Researcher: How does a binder grip a site where hydrophobic side chains lie beside an acidic helix? The target is a DUF3892 domain-containing protein from Algoriphagus, and the binder is a nanobody.

Target sequence: MKRLRILCSKKLPKGTFEGDITHIGGVNGTGEKWNISVREAVEGINSGVFEFFVVEQFEEINVKVTGDIEKSLTALGQGYLHNLLLDLPDCP

Starting nanobody: QVQLVESGGGVVQPGRSLRLSCAASGFTYDPPWMGWYRQAPGKQRELVARISYNRKTINYADSVKGRFTISRDNSKNTMYLQMNSLKPEDTAVYYCAARAVDDNLIFSEHWGQGTQVTVSS

Predicted complex (target, then binder):
Amino acid sequence: MKRLRILCSKKLPKGTFEGDITHIGGVNGTGEKWNISVREAVEGINSGVFEFFVVEQFEEINVKVTGDIEKSLTALGQGYLHNLLLDLPDCP
Amino acid sequence: QVQLVESGGGVVQPGRSLRLSCAASGFTYDPPWMGWYRQAPGKQRELVARISYNRKTINYADSVKGRFTISRDNSKNTMYLQMNSLKPEDTAVYYCAARAVDDNLIFSEHWGQGTQVTVSS
Repeated sequence: MKRLRILCSKKLPKGTFEGDITHIGGVNGTGEKWNISVREAVEGINSGVFEFFVVEQFEEINVKVTGDIEKSLTALGQGYLHNLLLDLPDCP
Repeated sequence: QVQLVESGGGVVQPGRSLRLSCAASGFTYDPPWMGWYRQAPGKQRELVARISYNRKTINYADSVKGRFTISRDNSKNTMYLQMNSLKPEDTAVYYCAARAVDDNLIFSEHWGQGTQVTVSS
């Protein structure tokens, strides 16, 4: 199990469901950038190889796979209904 | 270096059993998926069975369901295929495959060299 911090997200362009996330990104232990699709992230999570988190107010918030047919990624802070992944900077 | 090494192939009579092993080494992260593929002469390579790292998801080709069992021992980095009730139609080269991911989270496919399974009277 590898635990990875998400630093950025890529959202769908206007004309689709606003706020849908297509990719997540971060940096590895040597400072190299990584960027993967939500499908690849779900594969890593569901296979048990990876887990992902974001940081809000000094707290690590775990990313979960949600949805039935179309899987997506969700990070909800305590007391929030808003997906924190939507608040991350755009991936470069 | 990434290596996948198959063993356990051979020649057997119909109705007998074989157990294939695949030893995996050199992966940065444990492979999310491992599987067995087979290729008979003149045919395309086909999936036989695959298994996730946490072993919660397993898929079989229809032609082998009920006869073959895939398993994975993550402490030994080894995957197995128990092949029961073998038929002449199972004759093929069997390949170990792994879906790997590196430190940059780039996914890739890796293959062994294959082991021959021959089922004949």

Modeller: Every structure and binding change here is a computational prediction, not an observation. Numbering runs sequentially along each chain, with no antibody scheme.

In the binder's CDR3, Leu105 and Val101 meet the target's hydrophobic strand residues around Phe50, while Phe107 lies against the helix and Arg99 forms a salt bridge with target Glu43. CDR1 touches target Lys2, Glu43, Val49 and Phe50. CDR2 covers target Asn46 to Val49, where the helix runs into a loop. Each candidate is compared with the parent sequence, meaning the best design so far.

Researcher: How would you categorise F107Y: affinity-enhancing, affinity-reducing or neutral?

Modeller: Affinity-reducing, in the prediction. The binder's Phe107 rests against target Glu40 and Glu43. Tyrosine keeps the ring but adds a hydroxyl, which may be costly to bury there. The variant has no reliable modelled pose, so that is only an inference.

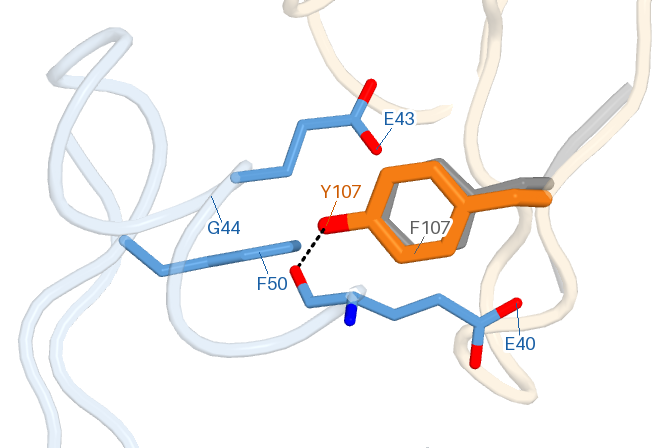
F107Y beside target Glu40, Glu43, Gly44 and Phe50, with the old side chain gray, the new one orange and target residues blue. Here and below, any dashes link polar atoms that lie close in one sampled model; the text counts only contacts that most of the models share.

Researcher: Say we put F107N into the binder. Gain, loss or no real change?

Modeller: A large predicted loss. Asparagine's contacts are uncertain, but a short, polar amide probably cannot cover the methylene groups of the target's two glutamates as a phenyl ring can.

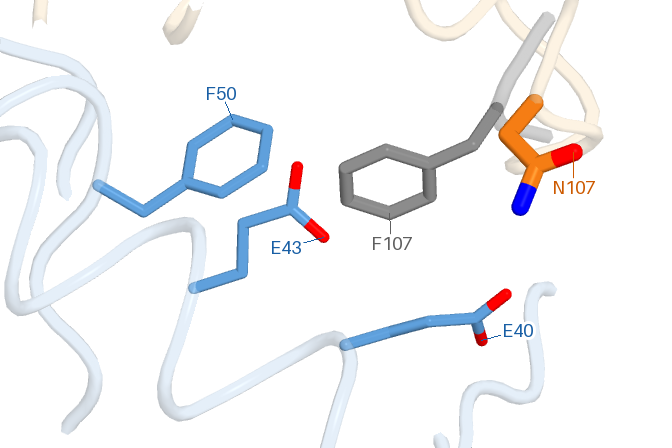
F107N laid onto the parent's pose, near target Glu40, Glu43 and Phe50.

Researcher: If N54I+N104G were the only difference from the parent sequence, would binding stay the same?

Modeller: No, it is expected to fall sharply. In CDR2, Asn54 hydrogen-bonds to the backbone of target Asn46 and Ser47; in CDR3, Asn104 bonds to target Asn28. Neither isoleucine nor glycine offers side-chain hydrogen bonds, but with two replacements and no dependable structure, the blame cannot be divided.

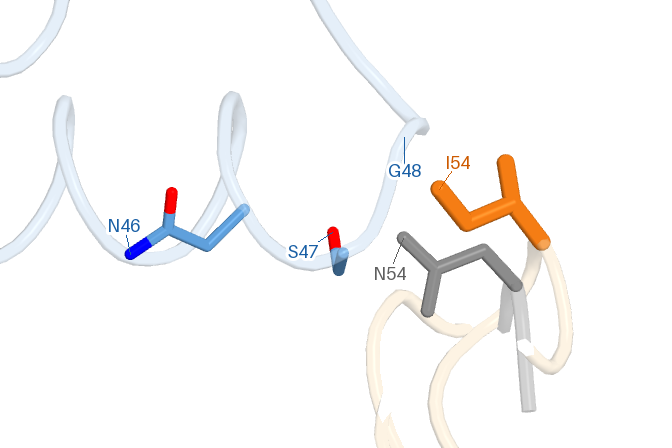
N54I beside target Asn46, Ser47 and Gly48.

Researcher: Does the D30W variant bind the target more tightly than the parent sequence?

Modeller: No, predicted binding is weaker. Asp30 in CDR1 only grazes target Val49, and the bulky tryptophan cannot be placed with confidence. The contacts do not explain this loss.

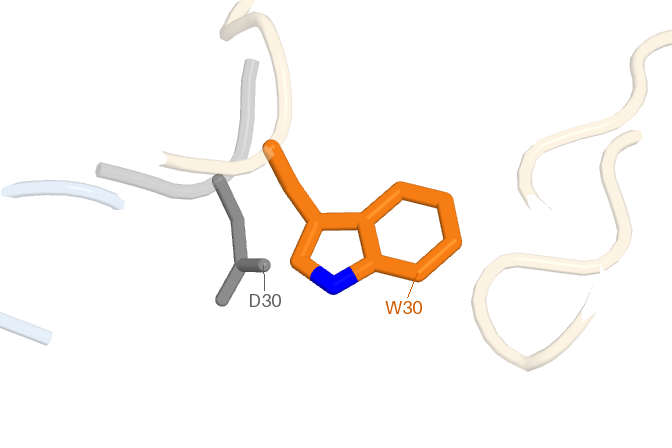
D30W, with no target residue close enough to be drawn.

Researcher: Should F107L be avoided?

Modeller: Yes, computed binding drops steeply. Leucine is hydrophobic, but smaller and branched where phenylalanine is flat. Its placement is unresolved, though the result suggests that the surface of target Glu40 and Glu43 needs a particular shape as well as nonpolar character.

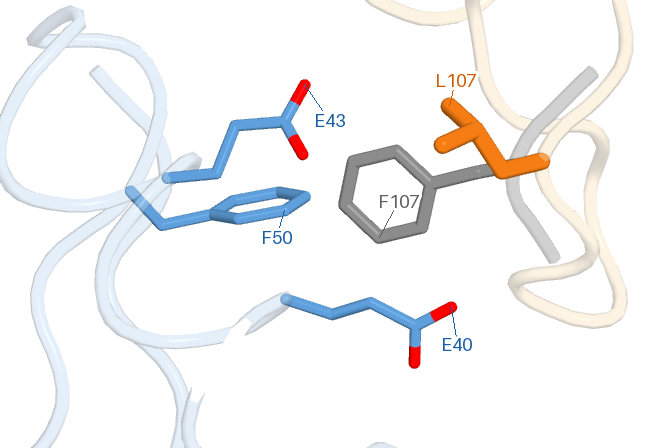
F107L overlaid on the parent's pose, near target Glu40, Glu43 and Phe50.

Researcher: Is N104T affinity-enhancing, affinity-reducing or neutral?

Modeller: Affinity-enhancing, by prediction, so it enters the parent sequence. Binder position 104 trades its hydrogen bond to target Asn28 for packing against Glu32. The compact, branched threonine may fit this strand surface better, even though the binder's Asp103 now sits near the like charge of target Glu32.

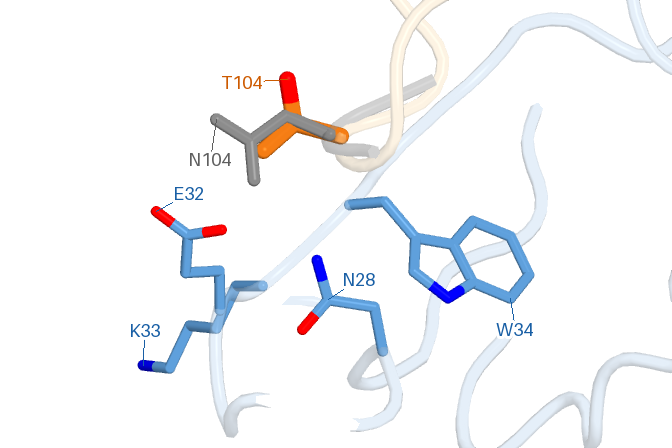
N104T beside target Asn28, Glu32, Lys33 and Trp34.

Researcher: Suppose we introduce T104Y+L105A. Gain, loss or little change?

Modeller: A large modelled loss. The binder's Leu105 nestles among target Leu4, Trp34, Ile36, Phe50 and Phe52, a hydrophobic cluster that alanine would probably leave underfilled. Tyrosine may also be too bulky where threonine met target Glu32. No trustworthy pose emerges, and either replacement could be responsible.

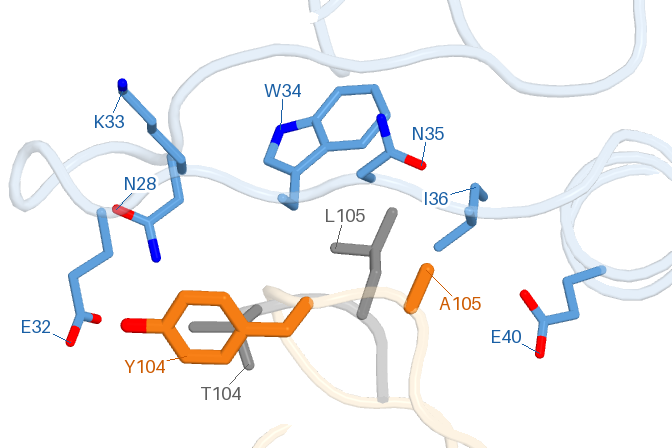
T104Y+L105A laid onto the parent's pose, with target residues including Asn28, Glu32, Trp34 and Ile36.

Researcher: With Y53R as the only difference, would binding remain the same?

Modeller: No, it is predicted to decrease greatly. Tyr53 in CDR2 lies against target Gly48 and Val49. Arginine exchanges that ring for a long chain ending in a guanidinium group, but its position is uncertain and the cause of the loss stays open.

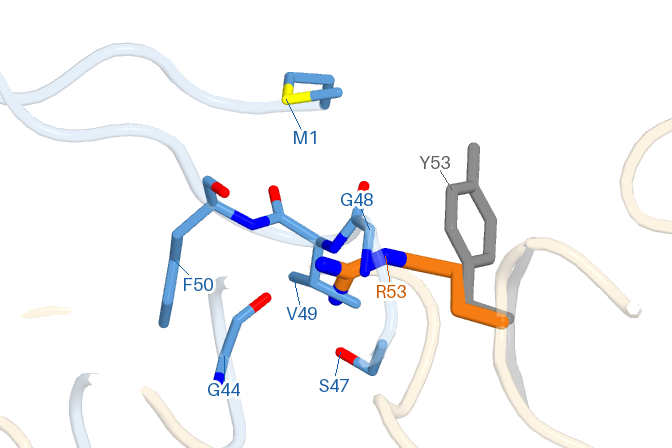
Y53R overlaid on the parent's pose, with target residues including Ser47, Gly48 and Val49.

Researcher: Does the W33I+T104N candidate hold the target more tightly?

Modeller: No, modelled binding is weaker. Ile33 in CDR1 still touches target Glu43, as tryptophan did, and the binder's Asn104 hydrogen-bonds to target Asn28 and Glu32 in place of threonine's packing. Binder Tyr29 gains a hydrogen bond to target Lys2 but leaves Phe50, and binder Tyr53 leaves target Gly48. Extra hydrogen bonds may not repay lost packing. T104N undoes a favorable replacement, so isoleucine's own effect is unclear.

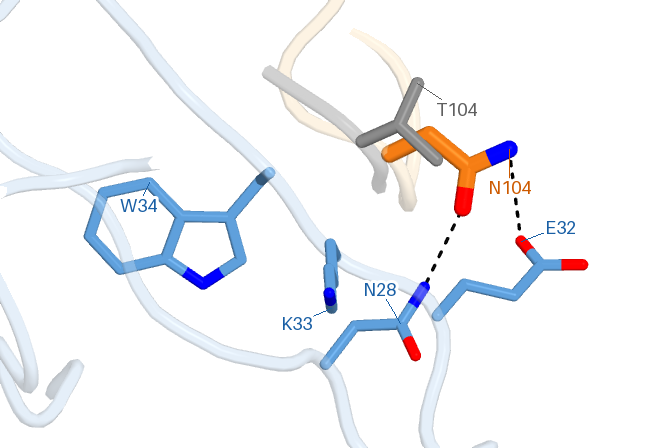
T104N beside target Asn28, Glu32, Lys33 and Trp34.

Researcher: Is D30A one to avoid?

Modeller: Yes, predicted binding drops. Alanine skims target Val49 much as aspartate does, but the binder's Tyr53 loses contact with target Gly48. Since both a small and a large replacement fare worse, Asp30 may help indirectly, perhaps through loop shape.

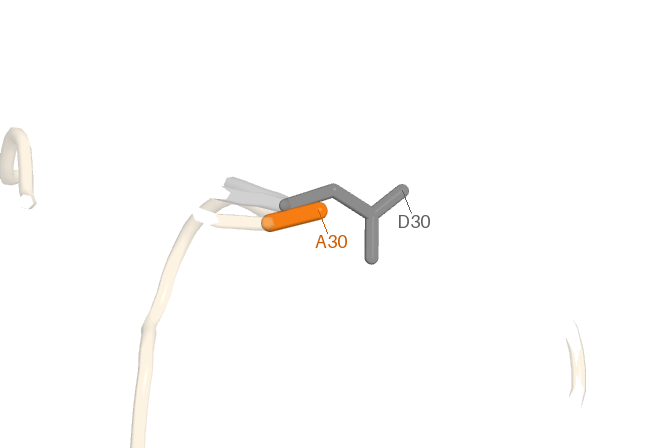
D30A, with no target residue near enough to appear.

Researcher: Which category fits W33F+T57I: enhancing, reducing or neutral?

Modeller: Enhancing for computed affinity, and both replacements are carried forward. The binder's Phe33 keeps the contact with target Glu43 using a smaller ring. In CDR2, Thr57 had no steady partner, whereas Ile57 rests on target Asn46. That added nonpolar contact with the helix is a plausible contributor, but the gain belongs to the pair.

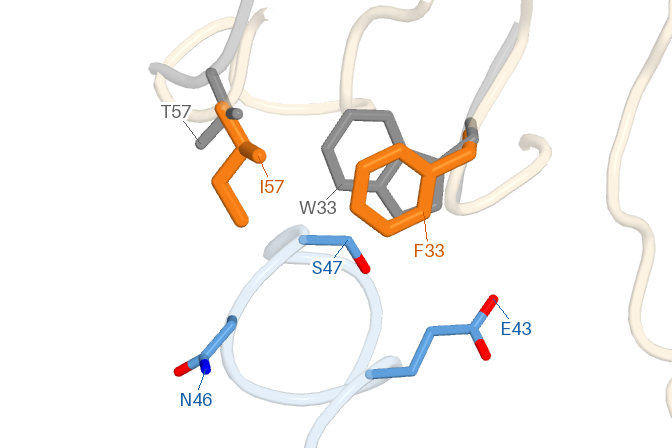
W33F+T57I beside target Glu43, Asn46 and Ser47.

Researcher: Say we engineer in F33Y+V101L. Gain, loss or no real change?

Modeller: A heavy loss is predicted. In the parent sequence, Phe33 meets target Glu43 and Val101 meets target Phe50. An added hydroxyl or a longer aliphatic chain could crowd these contacts, but the complex is too uncertain to show whether either does.

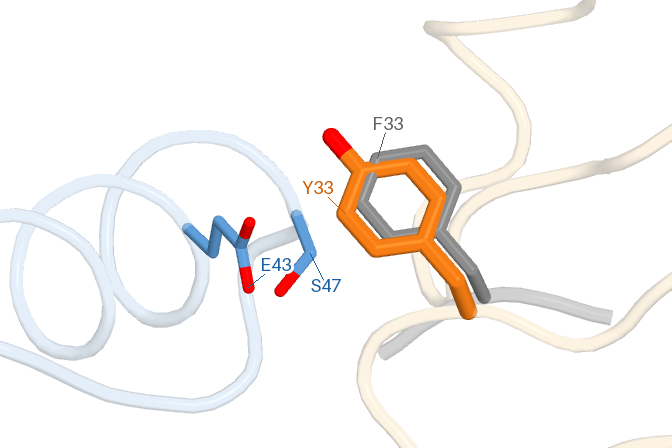
F33Y beside target Glu43 and Ser47.

Researcher: If only P31I changed, would binding hold steady?

Modeller: No, it is expected to increase, and Ile31 joins the parent sequence. Like proline, it only brushes target Val49, but the binder's Phe33 now reaches target Ser47 as well. Releasing proline's backbone constraint may let CDR1 settle more closely on the helix.

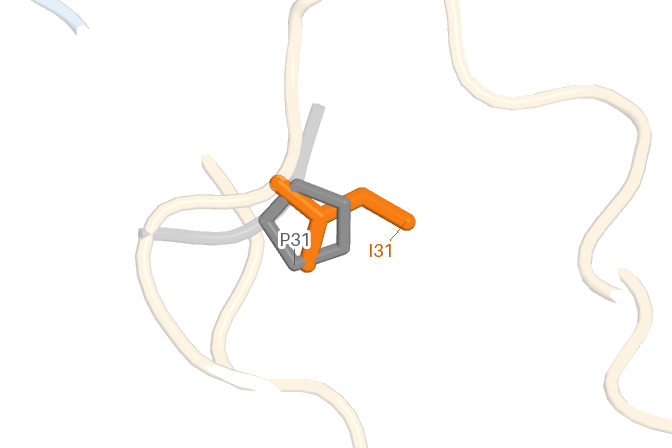
P31I, with no target residue within drawing distance.

Researcher: Does the Y53K variant bind more tightly than the parent sequence?

Modeller: No, predicted binding is essentially unchanged, so Tyr53 stays. Lysine keeps the contact with target Val49, probably through its methylene chain, but lacks the backbone hydrogen bond that tyrosine makes to target Ser47 in this parent. A ring seems dispensable, and positive charge alone is unlikely to explain arginine's result, although that came in an earlier parent.

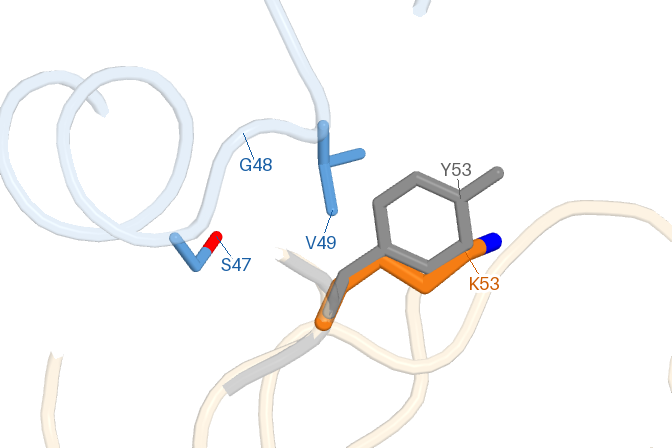
Y53K beside target Ser47, Gly48 and Val49.

Researcher: Should we avoid S52D?

Modeller: Yes, modelled binding falls a long way. The small Ser52 in CDR2 sits against target Ser47. Aspartate's pose is unsettled, but extra bulk and negative charge could both be unwelcome at the end of a helix, where backbone carbonyls are exposed.

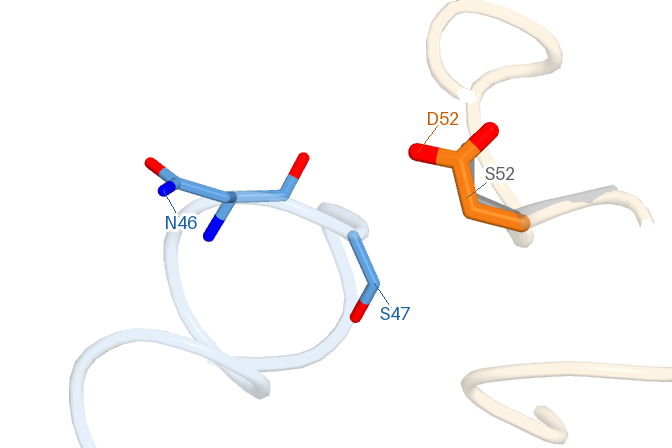
S52D beside target Asn46 and Ser47.

Researcher: Would you class V101W as enhancing, reducing or neutral?

Modeller: Strongly reducing for predicted affinity. Tryptophan keeps valine's contact with target Phe50 and adds Glu40 and Gly44. However, the binder's Arg99 loses its packing against target Glu43, its Asp103 loses a backbone hydrogen bond to target Asn28, and its Thr104 leaves target Glu32. The large ring appears to displace its CDR3 neighbours.

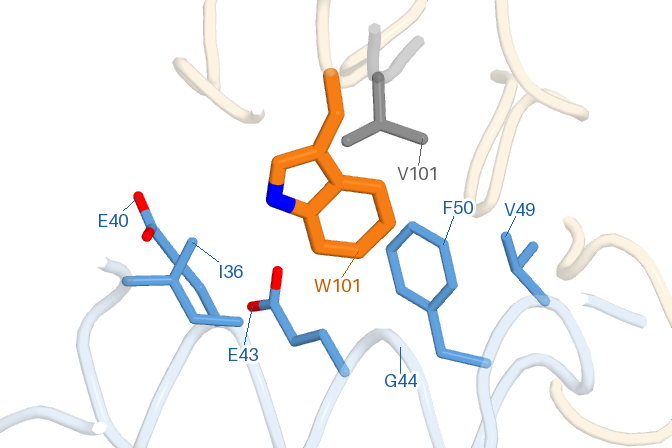
V101W among target residues including Glu40, Glu43, Gly44 and Phe50.

Researcher: Suppose we make T104S. Gain, loss or no real change?

Modeller: No real change is predicted, and Thr104 is retained. Serine hydrogen-bonds to target Glu32 where threonine packed against it. The binder's Asp103 is no longer close to that like charge, but its Leu105 loses contact with target Phe52. These effects may roughly cancel.

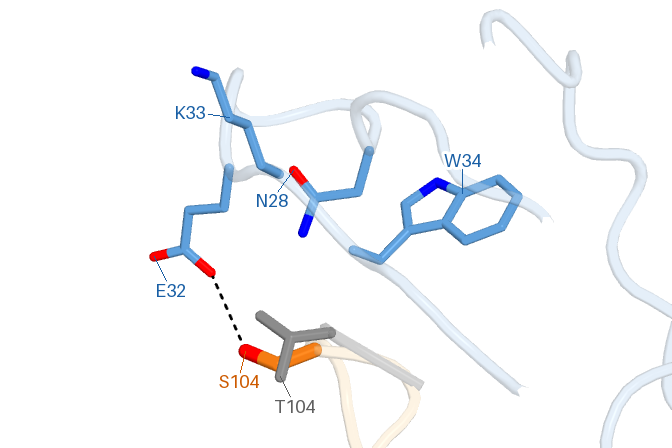
T104S beside target Asn28, Glu32, Lys33 and Trp34.

Researcher: Would binding remain the same with just N54S+F107N?

Modeller: No, computed binding decreases greatly, with no convincing pose. Serine may be too short to copy the binder's Asn54 hydrogen bond to the backbone of target Asn46, and the ring against target Glu40 and Glu43 is gone. F107N alone was very damaging in the starting design, so it could suffice here; serine's share is unknown.

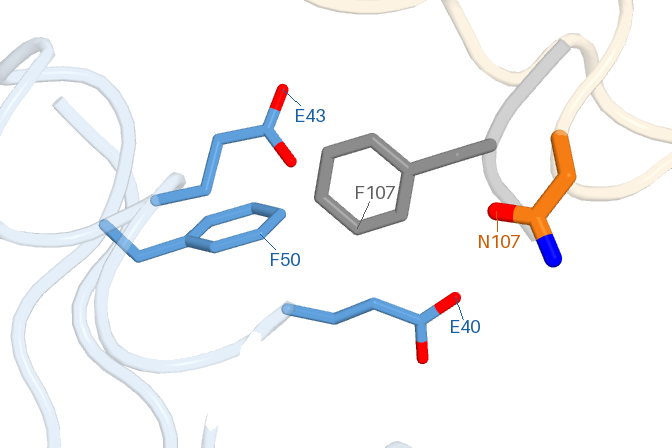
F107N superimposed on the parent's pose, near target Glu40, Glu43 and Phe50.

Researcher: Does the F107K candidate bind the target more tightly?

Modeller: No, it is predicted to bind far more weakly. Lysine touches target Glu40 and forms a salt bridge with it, but neither it nor the binder's Arg99 packs against target Glu43. Charges must shed water to pair, and this bridge apparently cannot make up for the missing ring.

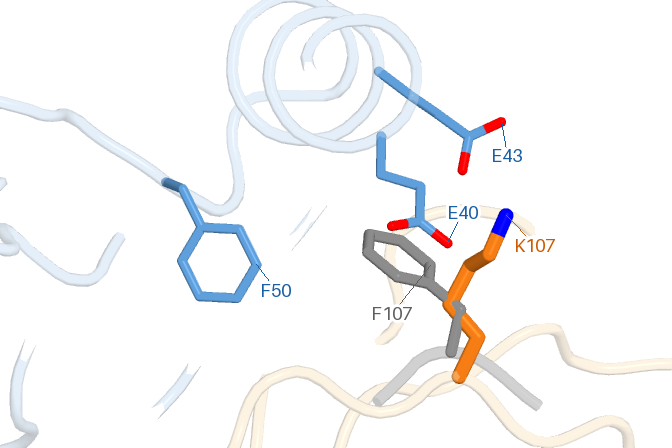
F107K beside target Glu40, Glu43 and Phe50.

Researcher: Which design ranks highest overall?

Modeller: The one carrying P31I+W33F+T57I+N104T. Its predicted binding is far better than the starting nanobody's, with moderate confidence in the modelled interface.

Final sequence: QVQLVESGGGVVQPGRSLRLSCAASGFTYDIPFMGWYRQAPGKQRELVARISYNRKIINYADSVKGRFTISRDNSKNTMYLQMNSLKPEDTAVYYCAARAVDDTLIFSEHWGQGTQVTVSS

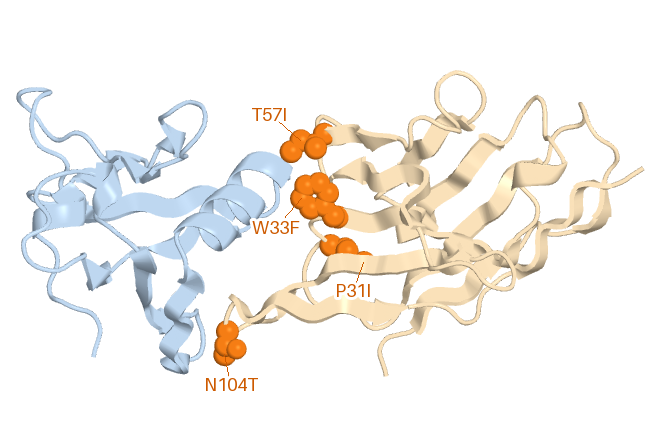
The whole final complex, with the target pale blue, the binder pale orange and the side chains that differ from the start as orange spheres.

Researcher: What does this target want from a binder?

Modeller: The predictions favor closely fitted packing, even over its acidic helix. In CDR3, that means Leu105 in the target's hydrophobic cluster, a compact Val101 on target Phe50, and Phe107 across target Glu40 and Glu43, with binder Arg99 supplying the salt bridge. Binder position 104 suits a small hydroxyl-bearing residue, threonine or serine, beside target Glu32.

In CDR2, they favor a small, neutral Ser52, and accept tyrosine or lysine at 53. The best design also keeps Asn54 bonded to the target's backbone, though this residue, like Leu105, is only ever replaced alongside another. The binder's Phe33 and Ile57 are favored as a pair along the helix. At the edge of the interface, CDR1 does better with Asp30 kept and isoleucine at 31.

The predictions argue against tyrosine, leucine, asparagine or lysine at binder position 107, tryptophan at 101, aspartate at 52, arginine at 53, and alanine or tryptophan at 30. They also caution against judging a replacement by its new hydrogen bond or salt bridge without checking what packing its neighbours lose.